How does an antibody grip a surface where charged loops sit beside exposed aromatic and aliphatic side chains? Polar groups that give up water need new partners, while nonpolar groups need a close fit. That is the problem posed by this site on a GOLD domain-containing protein from Roseivirga.

Target sequence: MILQSCFPKDEPSITIINNSDDIIRDVYYWPSRLDTISAQISIESGNKIQDKFNLEEVETDGSYLVSFRRGNNTDLEKVNFGYFTLGASLDRSFTLIVMSDTVLVNSK

Starting antibody Fv: VH: QVQLVESGGGVVQPGRSLRLSCAASGFTFSKATMHWVRQAPGKGLEWVAVMIGPPGLTDYVDSVKGRFTISRDNSKNTLYLQMNRLRAEDTAVYYCARSGSSGSDSDSDGGDYYTLVWGQGTTVTVSS VL: DIQMTQSPSSLSASVGDRVTITCRASQGIYKFLGWYQQKPGKAPKRLIYAASSLASGVPSRFSGSGSGTEFTLTISSVQPEDFVTYYCLQDNIPDLTFGGGTKVEIK

This is the structural model for those sequences.
């Protein structure tokens, strides 16, 4: 029997690497079904960012989302990955590698 | 209780514009993910547009990209759909809908934020 | 881009029959699928959320099952008011997608 208030919520990490030929812009990442977490406006080709997900307000199951646009393309790409339940993440870290025509997801 | 009330529908000629409104109450509007969904006469449900949470990320079904704009006014708890260059195939009942929201800020009944909450719809007819 | 394939598009049943409707997702959506009922001229009404959880006020003859890519709505004993249209909906990602719908008609 575990009291919810006695355990901190997980803070799994996220790394987004732009390994494509173009800037990626409007980059956001958040736990599904929650408010969008503010993120980078853009990531230049060859650059990366690192951050953490905040599961403090999570009272249900969900997955993680990253969204972005490539260069001047108006299409919003969304990548869904991972899983969490009641503030506990199945994986502790995620690395998304944005390639020119796909996104690779590695998790630990 | 969550309420969504759509308005602004009507009969318009092709090429004209309409702006739909959705008055929202019973939840924290500025944090919610909101949608427009439509249903052409005798057809199924089609998602049209989304506005995601506080940053206001937007996306659209391909058939309306460049013609429709989703927006909101948090001070009035109102979601909008600006529909330009209307076509006959845009004829439909348009529903405003909310996805689930954050747990502690949710006013949804029973704390169930997996489900879509719907308005009653407003009818748009595009004909000459 | 998650496509939902719902089958059948229509079916005929008698009062008391067991009815099964399926939806298949083009990629994994975990349990994040809902089932909705729509009567003519009305907005959709939720029946099932999170694949198998019965929504408040919905009769127990409705049940949902599945996860990942394949999902089923079952009506254990169809009643006169159930001869309407049903839709599945994925809400794993924000650009929602609906199945094509299933009209349940009286035989």
């Amino acid at each position: 029997m575990i009291l919810q208030s006695c355990f901190p919520k997980d803070e799994p990490s996220i790394t987004i690497i732009n390994n494509s030929d173009d800037i990626i812009r409007d980059v956001y990442y958040w736990p599904s079904r929650l408010d969008t977490i503010s993120a980078q406006i853009s990531i230049e080709s060859g650059n990366k960012i690192q951050d953490k997900f905040n599961l403090e307000e999570v009272e249900t199951d969900g997955s993680y989302l990253v969204s972005f646009r490539r260069g001047n393309n108006t299409d919003l790409e969304k990548v869904n990955f991972g899983y969490f339940t009641l503030g506990a993440s199945l994986d502790r870290s995620f690395t998304l590698i944005v390639m020119s025509d796909t996104v690779l997801v590695n998790s630990k | 209780q969550v309420q969504l009330v759509e308005s602004g529908g009507g009969v318009v000629q092709p090429g004209r514009s309409l702006r739909l409104s959705c008055a929202a109450s019973g939840f924290t509007f500025s944090k919610a993910t909101m949608h427009w969904v439509r249903q052409a006469p005798g057809k199924g449900l089609e998602w049209v547009a989304v506005m995601i949470g506080p940053p206001g990320l937007t996306d659209y079904v391909d058939s309306v990209k460049g013609r429709f704009t989703i927006s909101r006014d948090n001070s009035k708890n109102t979601l909008y759909l600006q529909m330009n260059r209307l076509r006959a195939e845009d004829t439909a009942v348009y529903y405003c809908a909310r996805s689930g929201s954050s747990g502690s800020d949710s006013d949804s009944d029973g704390g169930d934020y997996y489900t879509l909450v719907w308005g009653q719809g407003t009818t748009v007819t595009v004909s000459s | 881009d998650i496509q939902m394939t719902q089958s059948p598009s229509s079916l005929s049943a008698s009062v008391g029959d067991r009815v099964t409707i399926t939806c298949r997702a083009s990629q994994g959506i975990y349990k994040f699928l809902g089932w909705y009922q729509q009567k003519p001229g009305k907005a959709p009404k939720r029946l099932i959320y999170a694949a198998s959880s019965l929504a408040s006020g919905v009769p127990s003859r409705f049940s949902g099952s599945g996860s990942g890519t394949e999902f089923t709505l079952t009506i254990s004993s169809v009643q006169p008011e159930d001869f309407v249209t049903y839709y599945c909906l994925q809400d794993n990602i924000p650009d929602l997608t609906f199945g094509g719908g299933t009209k349940v008609e009286i035989k």

Nothing here is measured: every structure and outcome is a computed prediction. H: and L: mark the antibody's heavy and light chains, each numbered sequentially, and target residues have no prefix. Each variant is compared with the parent sequence, the best design so far.

## H:S104I

Does H:S104I cost us anything in binding? No, predicted binding holds. The CDR-H3 serine has no stable partner, and isoleucine only grazes D35. A hydrogen bond appears between H:T33 and D35, but with no clear overall gain, the parent sequence stays.

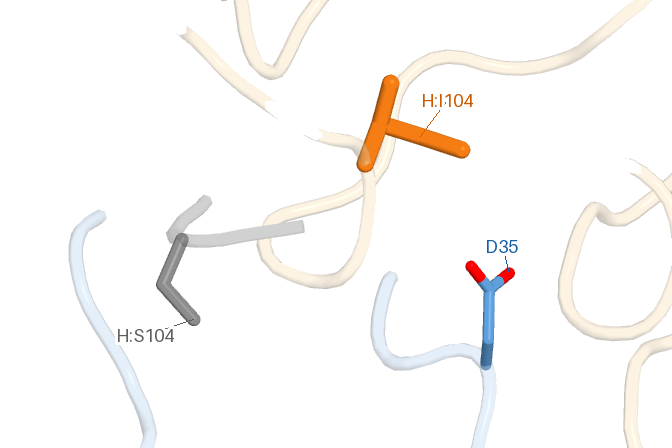
H:S104I near D35, with the old binder laid onto the new pose, the old side chain gray, the new one orange and the target blue. In every panel, a dashed line is a polar contact in that particular model; the text goes by what most predictions agree on, which may be fewer bonds.

## H:K31Y

What is the verdict on H:K31Y? It is predicted to be detrimental. The CDR-H1 lysine rests against D35, which tyrosine hardly reaches. A flexible, positive side chain probably suits this acidic neighbor better than a neutral ring. Lysine stays.

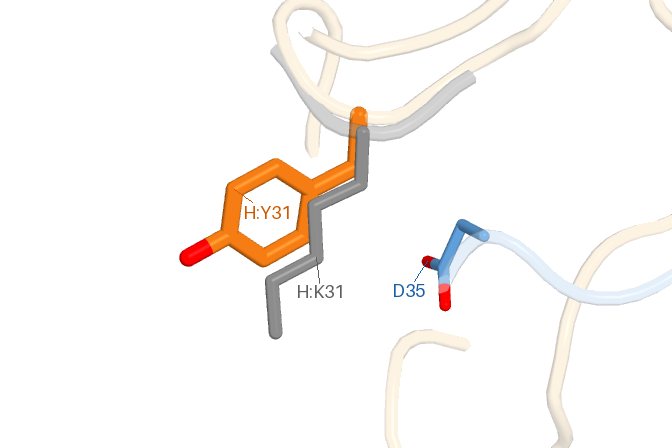
H:K31Y beside target residue D35.

## L:I93T

How does L:I93T stack up against the parent sequence? It falls behind in predicted binding and is dropped. In CDR-L3, isoleucine lies against L65 and N80, while threonine only brushes them. Its hydroxyl may be a poor match for the nonpolar L65.

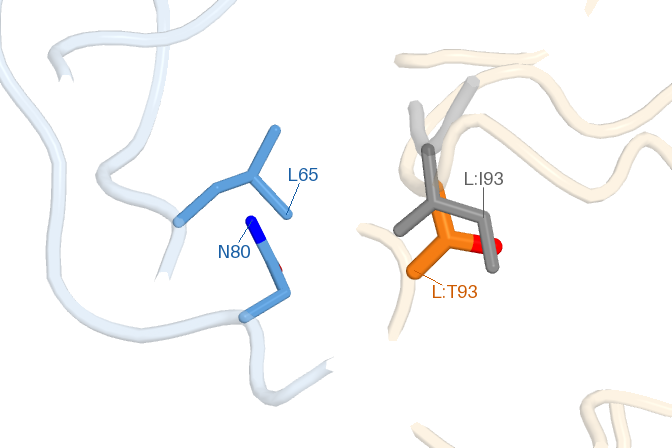
L:I93T with target residues L65 and N80.

## Mutations in CDR-H2, H3 and L3

Are H:I52Y, H:Y113N, L:D91N and L:I93P together bad news? Yes, predicted binding suffers badly, and none is kept.

H:Y52 still meets W30, and H:N113 stays against R33 and T60, adding a hydrogen bond to T60. However, neutral L:N91 loses the salt bridge to R33, retaining only the backbone hydrogen bond. L:P93 trades L65 and N80 for R33, and L:K31 stops packing against D61. The lost charge pair is a plausible cause, though no mutation is isolated.

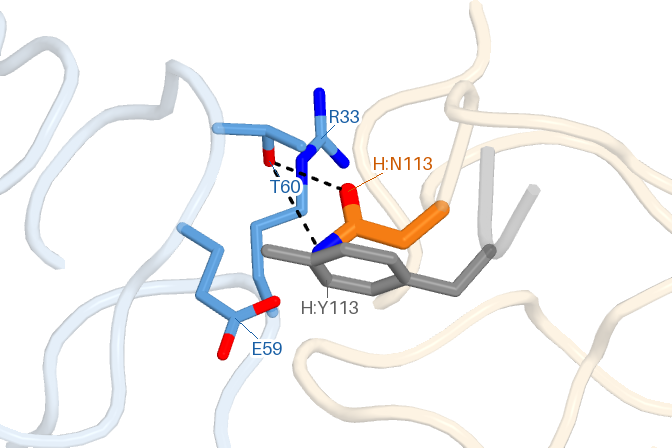
H:Y113N with target residues R33, E59 and T60.

## H:T58P and L:Y30F

How does predicted affinity change with H:T58P and L:Y30F? It falls, so both are discarded. In CDR-H2, threonine and proline alike only skim R69 and L76. In CDR-L1, phenylalanine sits against G82 and Y83, but lacks tyrosine's S63 contact and its hydrogen bond to the G82 backbone. The missing hydroxyl or proline's backbone constraint could be responsible.

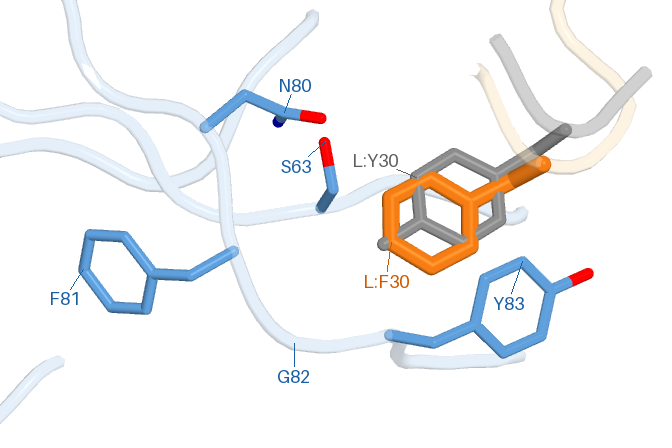
L:Y30F with target residues including S63, G82 and Y83.

## H:P54S

Is there a binding cost to H:P54S? No, predicted binding improves, and this becomes the parent sequence.

The CDR-H2 proline leans on D35, whereas serine makes no lasting target contact. H:P55 also loses its packing against Y28, but H:T33 now hydrogen-bonds to D35 through both backbone and side chain. Removing the rigid ring may let the carboxylate settle among polar partners.

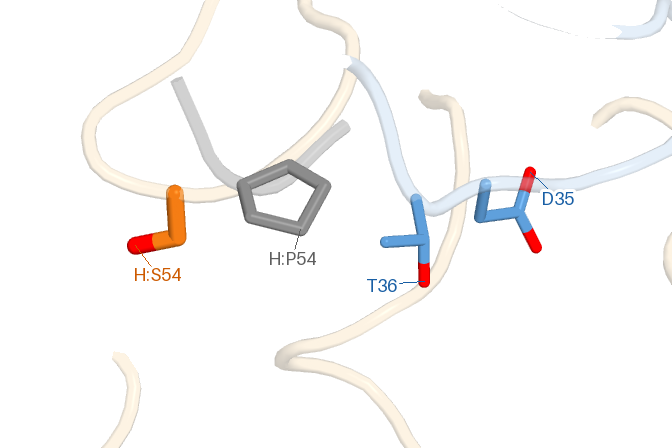
H:P54S near target residues D35 and T36.

## H:S104T

And the verdict on H:S104T? The prediction is neutral, so serine remains. It only grazes E57, and threonine finds no regular partner, so the extra methyl appears to have little to work with in this pose. Elsewhere, L:N92 loses its hydrogen bond to S63.

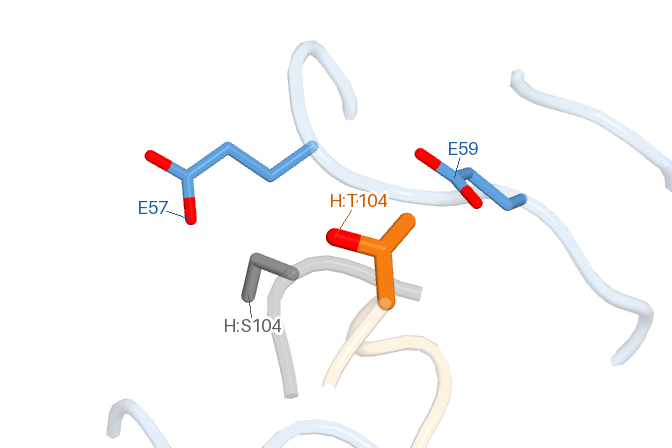
H:S104T with target residues E57 and E59.

## L:F32W

How does L:F32W compare with the parent sequence? It comes out ahead in modelled binding and is carried forward.

The CDR-L1 phenylalanine contacts R33, D61, G62 and Y83, while tryptophan covers R33, T60 and D61. In CDR-H3, H:S102 and the H:Y114 backbone gain hydrogen bonds to R33, and H:S104 pairs backbones with E57. Some contacts go, including that of H:Y113 with T60. The broader ring may support R33 and T60 in an arrangement that suits the heavy-chain loop.

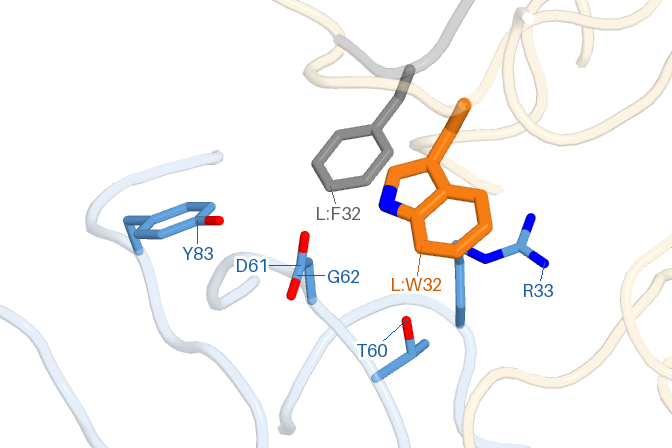
L:F32W among target residues R33, T60, D61, G62 and Y83.

## H:S102N and L:I93M

Do H:S102N and L:I93M spell trouble? No, predicted binding rises, and both join the parent sequence.

Asparagine preserves serine's hydrogen bonds with R33 and E59 and adds packing against T60. Methionine keeps L65 and N80 and also reaches K78. The extra reach may offset losses in CDR-L1, including the salt bridge from L:K31 to D61, but neither mutation can take the credit alone.

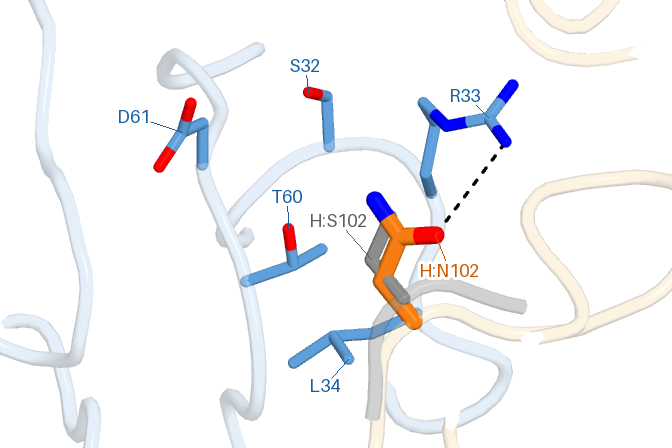
H:S102N with target residues including R33, T60 and D61.

## L:N92K

What happens to predicted affinity with L:N92K? It drops, and asparagine is retained. This CDR-L3 amide hydrogen-bonds to N80, whereas lysine merely lies against it. Other contacts reshuffle, with H:N102 losing a hydrogen bond to R33 and H:S101 gaining one to D35. The short amide probably makes a better partner for N80 than a long, charged chain.

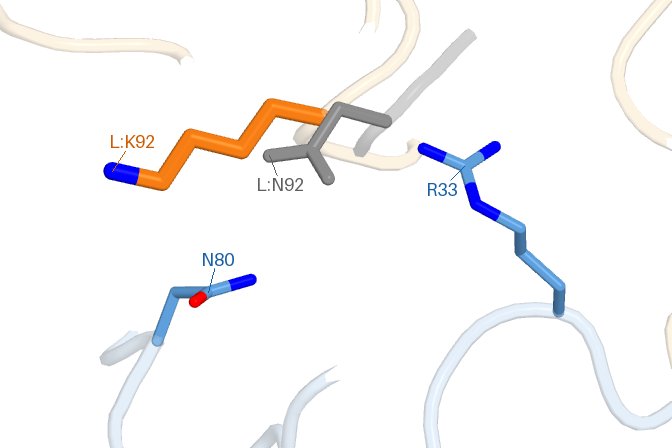
L:N92K with target residues R33 and N80.

## H:T58A

Does H:T58A cost any binding? Yes, the model predicts a loss, so threonine stays. Its backbone hydrogen-bonds to R69, which alanine scarcely touches. H:D105 also loses contacts with T36 and E57, although CDR-L1 regains contacts with D61. Since alanine has the same backbone groups, threonine's branched side chain may help by positioning the loop.

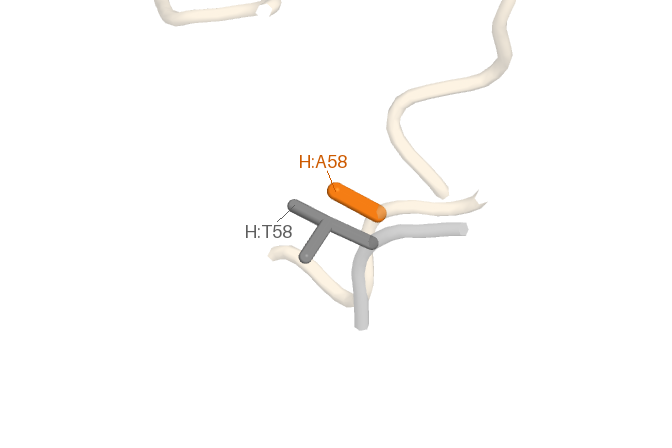
H:T58A, with no target residue near enough to be drawn.

## H:P55T

What is the call on H:P55T? It is detrimental to computed binding and is set aside. Threonine settles against Y28 and I37, where the CDR-H2 proline only brushes Y28. Yet H:T33 loses its hydrogen bonds to D35, and H:L57 comes off W30. Proline may matter mainly for the loop shape it gives its neighbors.

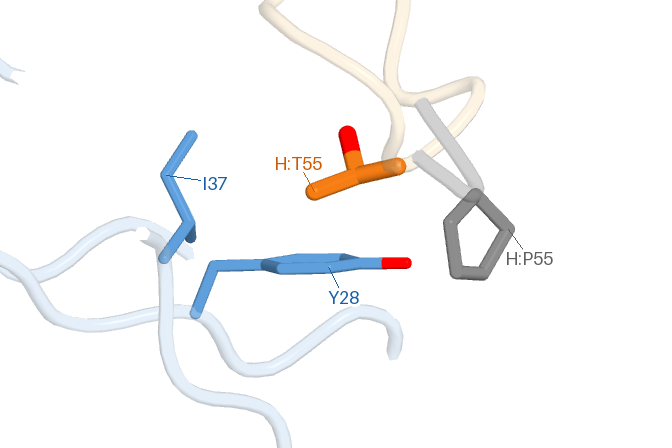
H:P55T beside target residues Y28 and I37.

## Mutations in CDR-H1, H3 and L3

Where does a variant with H:A32K, H:N102G, H:S104T and L:M93P stand? It is ahead in predicted binding and becomes the parent sequence.

H:K32 forms a salt bridge with D35, which alanine hardly reaches. H:G102 keeps the backbone pairing with R33 and E59 and extends it to T60, perhaps because glycine allows a closer approach. H:T104 retains its backbone pairing with E57 and adds hydrogen bonds to the E57 backbone and to E59.

L:P93 gives up methionine's packing, and H:D59 loses its salt bridge to K78. The polar gains may outweigh these losses, but the contributions cannot be separated. H:S104T alone was neutral in an earlier parent sequence.

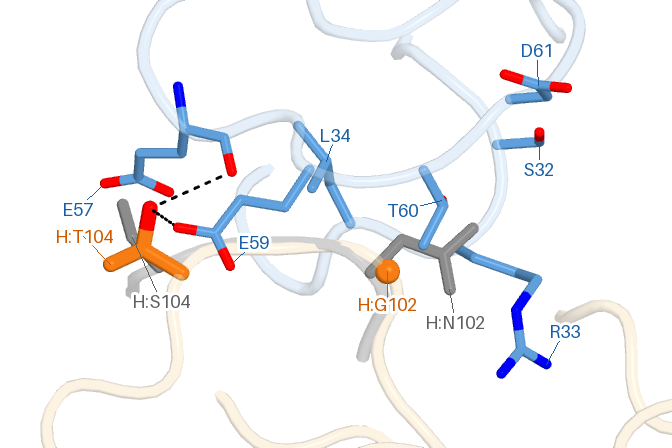
H:N102G and H:S104T with target residues including R33, E57, E59 and T60.

## H:L57E

Is H:L57E bad news for binding? Yes, the predicted loss is large, and leucine stays.

This CDR-H2 leucine nestles against Y28, W30 and L76. Glutamate keeps Y28 and forms a salt bridge with R69, but leaves W30 and L76 and brings its negative charge close to D26. The hydrogen bonds from H:T33 to D35 also disappear. Lost nonpolar burial and charge repulsion probably outweigh the new ion pair.

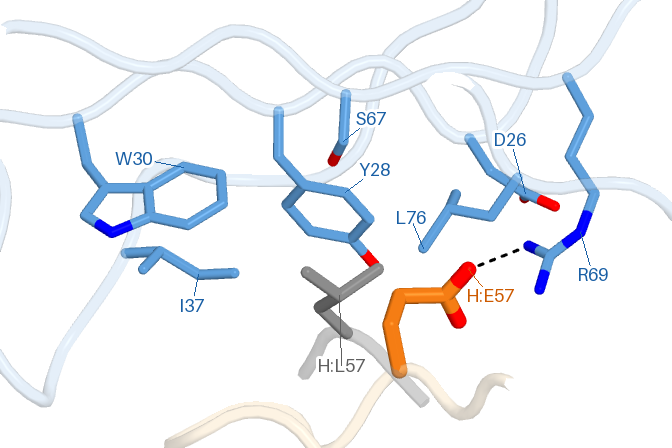
H:L57E with target residues including D26, Y28, W30, R69 and L76.

## Mutations in CDR-H1, H3 and L1

How does predicted affinity respond to H:K32A, H:G102S, H:T104S and L:W32F? It falls steeply, and the parent sequence stands.

These mutations restore the starting residues, and the pose shifts. H:A32 loses the D35 salt bridge, H:S102 pairs backbones only with R33, and H:S104 lets go of E57 and E59. L:F32 moves from R33 and T60 to D61, G62 and Y83. The replaced residues appear to matter as a group, though their individual shares are unresolved.

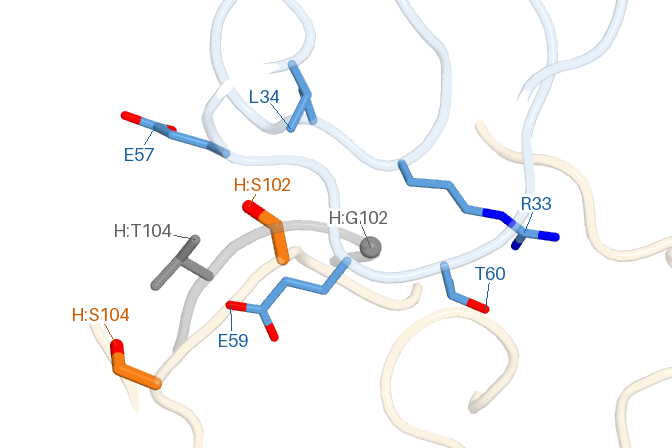
H:G102S and H:T104S with target residues including R33, E57, E59 and T60.

## What does this target want from a binder?

The best design carries H:A32K, H:P54S, H:S102G, H:S104T, L:F32W and L:I93P. It is predicted to bind far better than the start, with a confidently modelled interface.

Final sequence: VH: QVQLVESGGGVVQPGRSLRLSCAASGFTFSKKTMHWVRQAPGKGLEWVAVMIGSPGLTDYVDSVKGRFTISRDNSKNTLYLQMNRLRAEDTAVYYCARSGSGGTDSDSDGGDYYTLVWGQGTTVTVSS VL: DIQMTQSPSSLSASVGDRVTITCRASQGIYKWLGWYQQKPGKAPKRLIYAASSLASGVPSRFSGSGSGTEFTLTISSVQPEDFVTYYCLQDNPPDLTFGGGTKVEIK

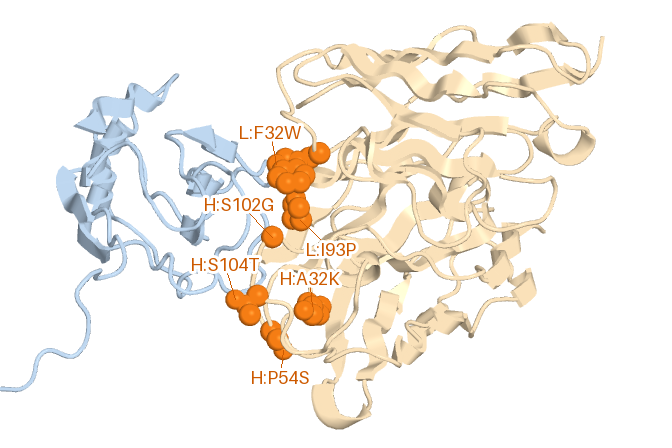
The final complex, with the target pale blue, the antibody pale orange and side chains that differ from the start as orange spheres.

The predictions favor well-placed polar partners for the target's loops. D35 takes a positive charge from H:K32 and hydrogen bonds from H:T33 and H:S101. Small residues at H:G102 and H:T104 follow the backbone around E57, E59 and T60. R33 is held by acidic L:D91 and the broad ring of L:W32.

The patch of Y28, W30 and L76 favors a nonpolar side chain at H:L57, with H:I52 alongside on W30. Salt bridges nearby link H:D59 to R69, H:K65 to D75 and L:D95 to K78.

The predictions also favor serine over proline at H:54, and keeping H:K31, H:P55, H:T58 and L:N92. They argue against threonine at L:93 and strongly against glutamate at H:57. A new local contact appears to be a poor trade when it disturbs the hydrogen bonds and packing around it.